Student: The target is a NIPSNAP family containing protein from Halobacteria.

Target sequence: MTEVTLARARIEDGKTDRLRSWFTELHEREPEVRETLQHEGVYTETAFILSSDDTAYLYVYMEAEDLEKADEAGDKEKHVIDEEHHEMLRDTLTGDWETLETIGHFTNPSLR

Starting minibinder: GLEELRRRYRELAAYAREQNREFVRRLEAAKGAGDKELTDATKDEFIRVLKKLFRRLRRIMREIREVLAQ

In silico complex, binder last:
Amino acid sequence: MTEVTLARARIEDGKTDRLRSWFTELHEREPEVRETLQHEGVYTETAFILSSDDTAYLYVYMEAEDLEKADEAGDKEKHVIDEEHHEMLRDTLTGDWETLETIGHFTNPSLR
Amino acid sequence: GLEELRRRYRELAAYAREQNREFVRRLEAAKGAGDKELTDATKDEFIRVLKKLFRRLRRIMREIREVLAQ
Repeated sequence: MTEVTLARARIEDGKTDRLRSWFTELHEREPEVRETLQHEGVYTETAFILSSDDTAYLYVYMEAEDLEKADEAGDKEKHVIDEEHHEMLRDTLTGDWETLETIGHFTNPSLR
Repeated sequence: GLEELRRRYRELAAYAREQNREFVRRLEAAKGAGDKELTDATKDEFIRVLKKLFRRLRRIMREIREVLAQ
């Protein structure tokens, strides 16, 4: 059974491009990212930016077998890339994270 | 029942939003004072507090899904 979450936080003024560059680096270091996702039991982590006139938000969508266990696994072992990621988010986000309410989650096992 | 679980979710989410607003006010004060160390420490505190609240929200959502699967 897959569990999902969607959360967002506001991006500090002038920091959106720094955050974009960081995700470009994460894609270049995808084997390291994949190792952390495997350790946490996370199937997918997807990040989005929504920009408007004065405000930008980072949205993060995650799918895992068990999000509580994923969170616990991340706390127990620290990969260098995870530490870099957390520091980057601290430096680029205001910290006003909000989780969105999940009102529907449908999967198609024949395609996965 | 399911209505009770959904009510608990929304109430905890509202509490989490209020905590968020309080930390933003503290963050703005630290930034206005030019205190980068306090600003960083405040953001770190935000993350720790919100992680606990998000864990509780996820547990309620799991209970909701378990009810719906019955």

Tutor: All structures and binding effects here are model predictions, not experimental findings.

Student: Is this binder improved by K31A+L57N+R65Y?

Tutor: It appears not; predicted binding worsens. In the starting binder, K31 and R65 form salt bridges with the target's E12 and E3, respectively, while L57 grazes target T99. The variant has no reliable placement. Losing both positive charges may be the cause, but the three effects cannot be separated.

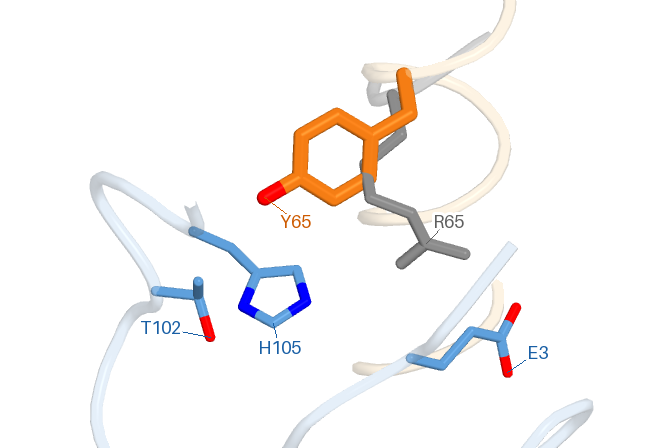
R65Y is overlaid on the earlier pose near target E3, T102 and H105, with the old side chain gray, the new one orange and target residues blue. In every panel, a dashed line is a polar contact in that particular model; the description keeps to bonds found in a majority of the models.

Student: Rate R62H as positive, negative, or null for affinity.

Tutor: Negative, by prediction. Binder R62 pairs with the target's E3 and D66, and with histidine no convincing complex emerges. Shorter and mostly uncharged, histidine probably cannot serve this acidic patch.

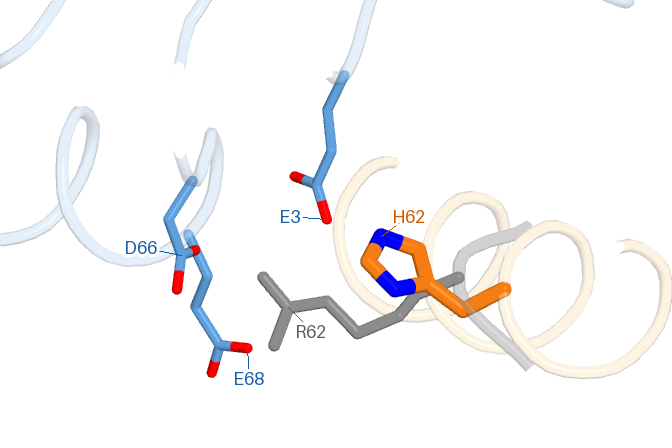
R62H is shown beside target E3, D66 and E68.

Student: Choose one label for L27E+D44P+M61V: beneficial, detrimental, or neutral.

Tutor: Detrimental, as modelled. Originally, binder L27 rests on target T94, D44 pairs with target R90, and M61 lies against target T102. How the variant sits is uncertain. Proline could disrupt the binder's second helix as well as removing a salt bridge, though the other substitutions may contribute.

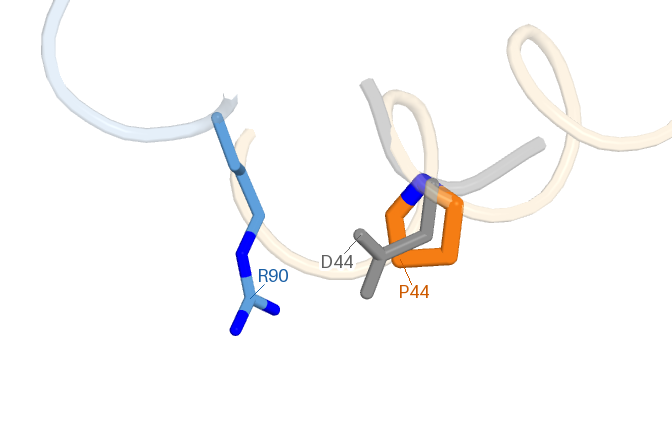
D44P is overlaid on the earlier pose beside target R90.

Student: Tell me if F46A compromises binding.

Tutor: No, predicted binding is about the same, so the start remains the running best. The phenylalanine lies against target G95, which alanine hardly reaches. Binder V24 gains contact with target D96, while binder L27 leaves target T94. The ring apparently adds little overall.

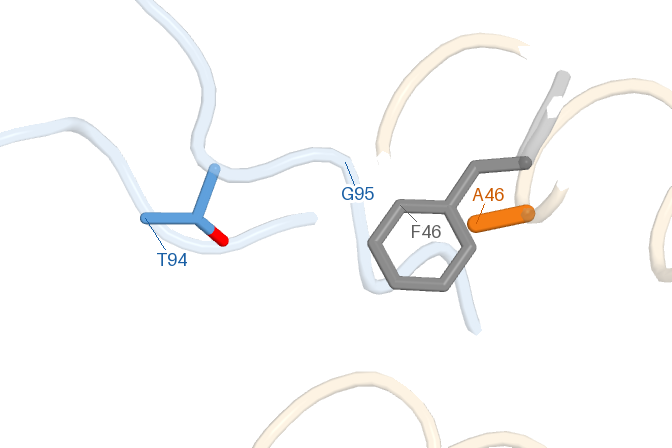
F46A is shown with target T94 and G95.

Student: In which direction does N20Y push binding?

Tutor: Downward, in the prediction. N20, on the binder's first helix, hydrogen-bonds to the backbone of target strand residues D96 and W97. Tyrosine yields no dependable pose, perhaps because it is too bulky to fit where the small amide does.

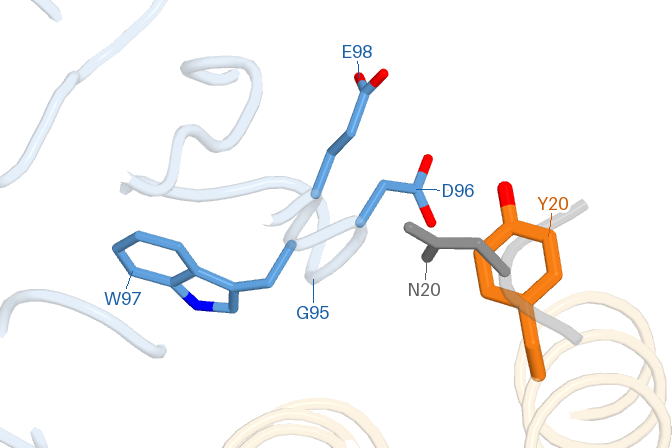
N20Y is shown along target G95, D96, W97 and E98.

Student: Does binding get worse or better with F46N?

Tutor: Far better, as computed, and this becomes the running best. Where phenylalanine only leaned on target G95, asparagine hydrogen-bonds to its backbone. Binder F23 also settles against target T94, G95 and D96. Since alanine made little difference, the gain probably comes from giving this loop a polar partner rather than just removing bulk.

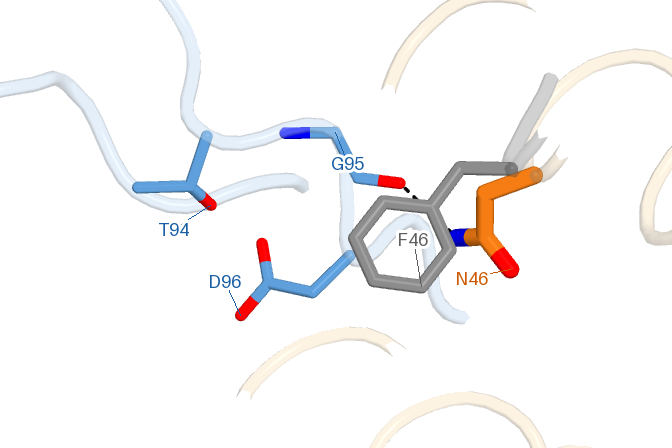
F46N is shown with target T94, G95 and D96.

Student: Is the running best improved by R55F?

Tutor: It appears not; predicted binding worsens sharply. Arginine's salt bridges to target D71 and D75 give way to a ring lying against target L67, E68 and D71. The binder shifts, its Y9 leaves target E101, and its N20 loses hold of target D96. In this setting, accommodating the ring seems to cost contacts elsewhere.

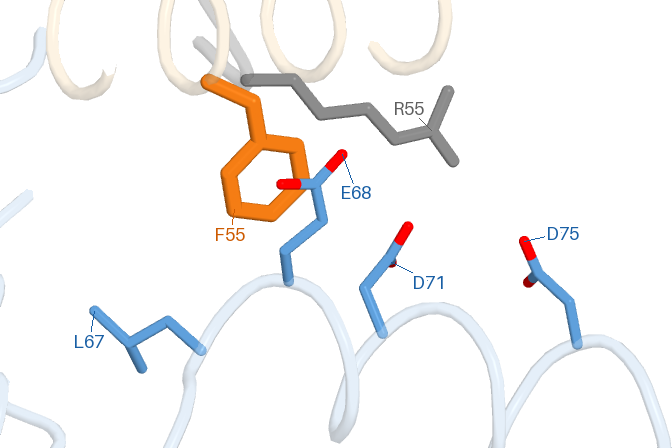
R55F is shown among target L67, E68, D71 and D75.

Student: Would you rate N46G as positive, negative, or null?

Tutor: Strongly negative for predicted affinity, with no trustworthy pose. Glycine has no side chain to bond with the backbone of target G95, and its flexibility may also loosen the binder's helix.

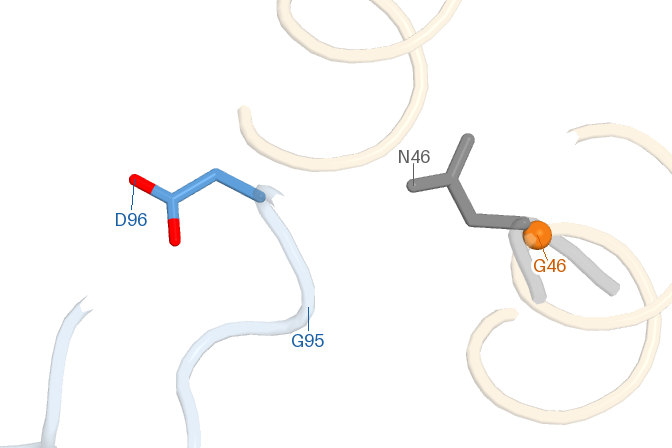
N46G is shown beside target G95 and D96.

Student: Which label fits N20R: beneficial, detrimental, or neutral?

Tutor: Detrimental, by prediction. Arginine keeps the backbone hydrogen bond to target D96 and adds salt bridges to target D96 and E98. However, it loses the bond to target W97 and approaches the target's positive R8. Those costs seem to outweigh the new charge pairs; as with tyrosine, a larger residue fares worse than asparagine.

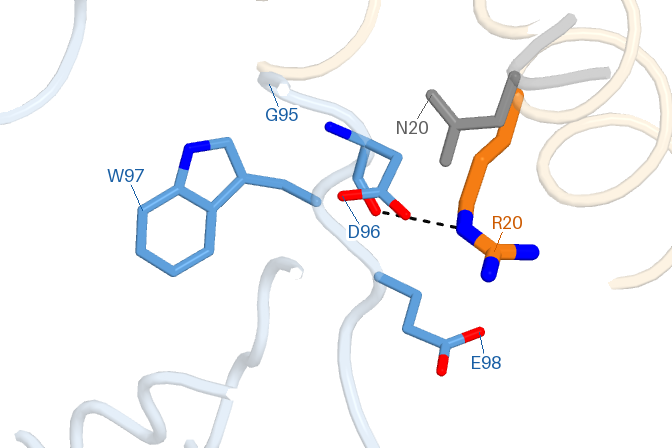
N20R is shown along target G95, D96, W97 and E98.

Student: Does K31V compromise binding?

Tutor: Yes, modelled binding is compromised. Lysine's salt bridge to target E12 disappears, and the short, nonpolar valine finds no lasting partner. Binder D40 also loses contact with target R90. A new bridge from binder R62 to target E68 apparently does not compensate.

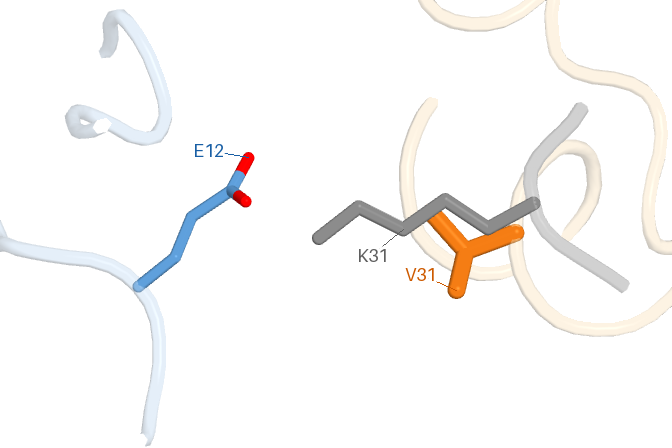
K31V is shown near target E12.

Student: Which way does N46P push binding?

Tutor: Steeply downward, as computed, leaving the binder's placement unresolved. Proline cannot supply asparagine's hydrogen bond to target G95, and it probably distorts the second helix too.

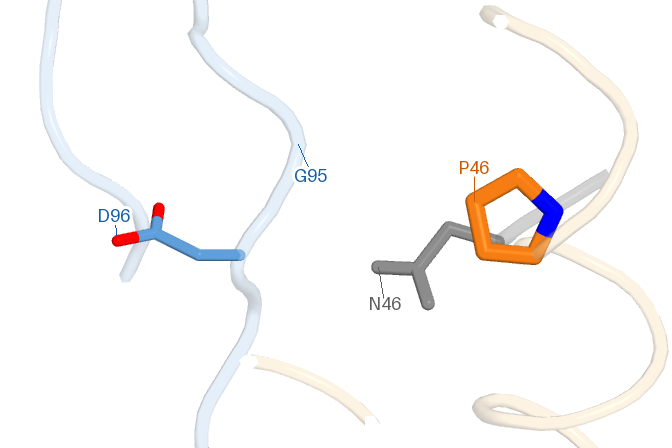
N46P is overlaid on the earlier pose near target G95 and D96.

Student: Can you tell me whether binding gets worse or better with L57P?

Tutor: Far worse, the prediction says. Binder L57 only brushes target T99, yet the variant has no credible bound arrangement. So slight a contact hardly explains that. More likely, proline, which lacks a backbone amide hydrogen, breaks the helix carrying most of the interface.

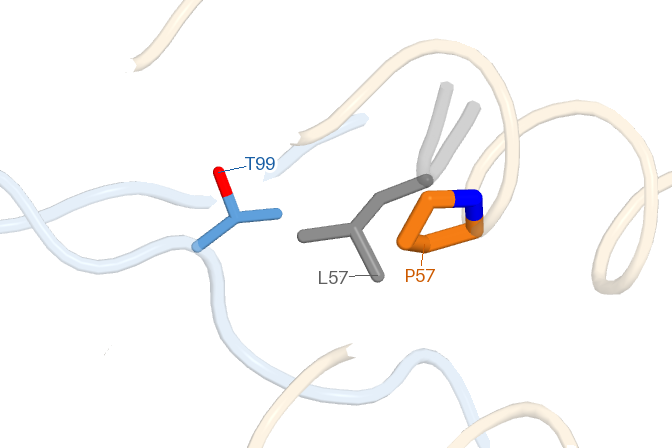
L57P is shown beside target T99.

Student: Is the binder improved by R58A?

Tutor: It appears not; computed binding weakens. Arginine lies against target L67 and pairs with target D71, whereas alanine just skims the target's E3, V4, T5 and L67. The binder moves, gaining a hydrogen bond from its D44 to target H86 but losing the one from its N20 to target D96. The arginine may help hold this design in register.

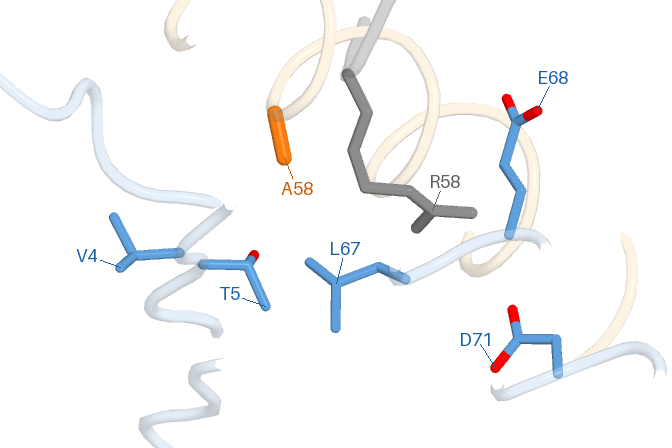
R58A is shown among target V4, T5, L67, E68 and D71.

Student: Rate K31Y+F54G+R62N as positive, negative, or null.

Tutor: Strongly negative, as modelled, with no settled pose. The variant removes the charge that binder K31 offers target E12 and the one that binder R62 offers target E3 and D66. It also deletes the F54 ring, which covers target W97, E98 and T99. Any of these losses could matter.

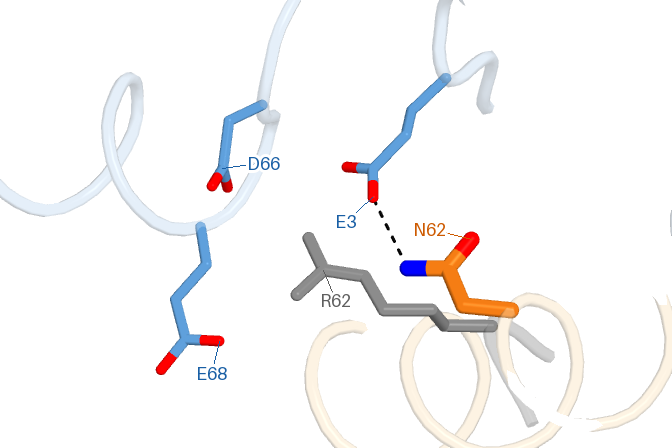
R62N is shown beside target E3, D66 and E68.

Student: Is L27I beneficial, detrimental, or neutral?

Tutor: Beneficial, by prediction, and it joins F46N in the running best. Leucine rests on target T94, while isoleucine only grazes T94 and neighboring G95. Binder R17 gains a salt bridge to target E98, binder V24 meets target D96, and binder N20 trades a backbone bond with target D96 for one with G95. The local contacts do not explain the gain, which may come from these adjustments along the first helix.

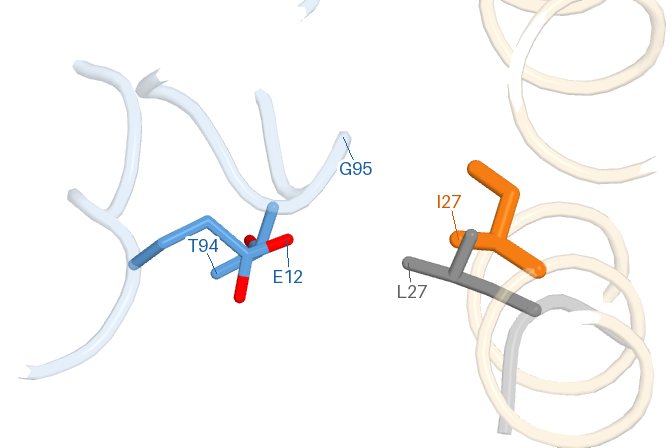
L27I is shown with target E12, T94 and G95.

Student: Tell me if L50M+R55F+R58A compromises binding.

Tutor: It doesn't; predicted binding strengthens, and all three enter the running best. Binder M50 lies against target W97, as leucine did. Both arginines give up their salt bridges, but F55 now nestles among the target's T5, M62, L67, E68 and D71, while A58 lightly touches target E3, V4, T5 and L67.

R55F and R58A each hurt alone, so context matters. Perhaps the small alanine leaves room for the ring to reach target T5 and M62. However, L50M is never tried alone and L27I is now present, so no single substitution earns the credit.

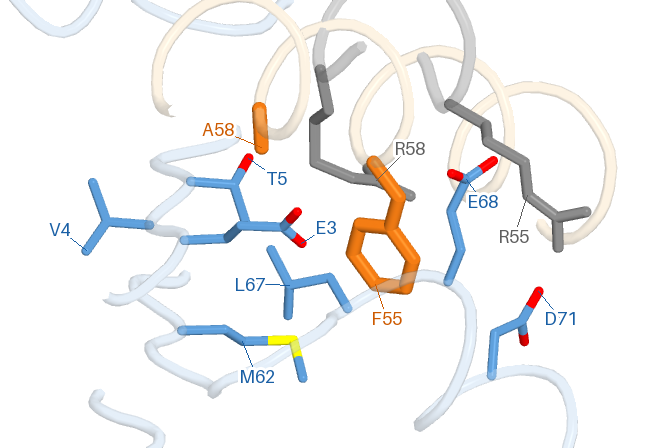
R55F and R58A are shown among target E3, V4, T5, M62, L67, E68 and D71.

Student: In which direction does K43H+F54K+M61R push binding?

Tutor: Far downward, as computed. Binder H43 still touches target R90 but lacks lysine's salt bridge to target E12 and its backbone bonds to target R90 and L93. Binder F54 spans target A7, W97, E98 and T99, of which lysine keeps only T99. Binder R61 retains methionine's contact with target T102, bonds to its backbone and pairs with target E101. Those gains seem too small to offset the losses, though the blame cannot be apportioned.

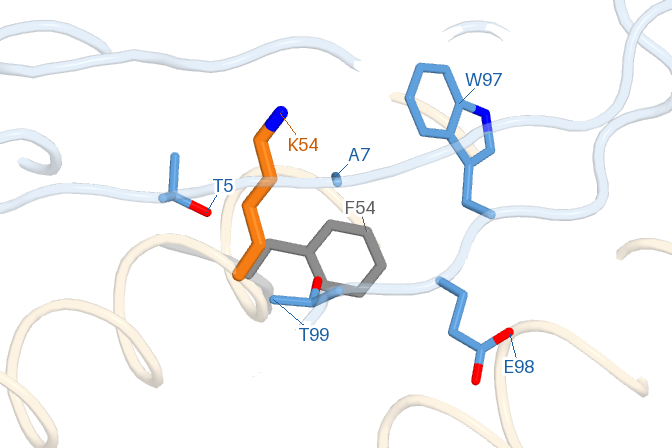
F54K is shown with target T5, A7, W97, E98 and T99.

Student: Which design is best overall?

Tutor: The one carrying L27I+F46N+L50M+R55F+R58A. It has a confidently modelled interface and is predicted to bind far better than the start.

Its sequence is: GLEELRRRYRELAAYAREQNREFVRRIEAAKGAGDKELTDATKDENIRVMKKLFFRLARIMREIREVLAQ

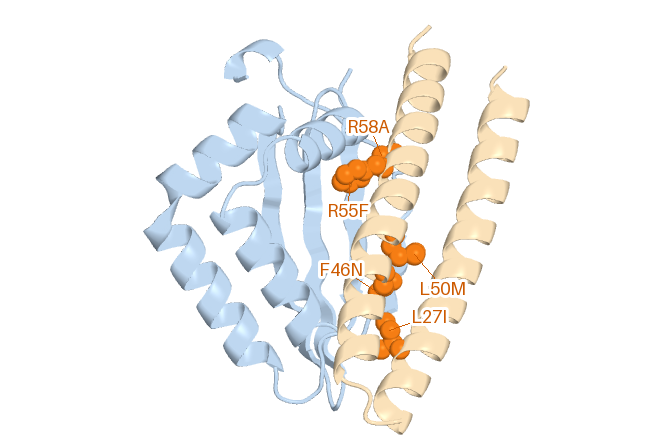
The whole final complex shows the target in pale blue and the binder in pale orange, with side chains that differ from the start as orange spheres.

Student: What does this target want from a binder?

Tutor: The predictions favor small amides at binder positions 20 and 46, facing the target stretch from G95 to W97. Asparagine beats every alternative tried at both, although in the final complex N46 rests against target G95 without its earlier hydrogen bond. Nearby, isoleucine is preferred to leucine at binder position 27.

They also favor a nonpolar center, with binder M50 and F54 over target W97, and binder F55 against target M62 and L67. That last ring is favored only in the company of I27, M50 and A58. Around the center, the favored design matches charges: binder K31 and K43 meet target E12, binder R62 meets target E3, and binder D44 meets target R90. Of these, only K31 and R62 are supported by single substitutions.

The predictions argue against proline or glycine in the second helix, large residues at position 20, loss of the positive charge at 31 or 62, and making R55F or R58A in isolation.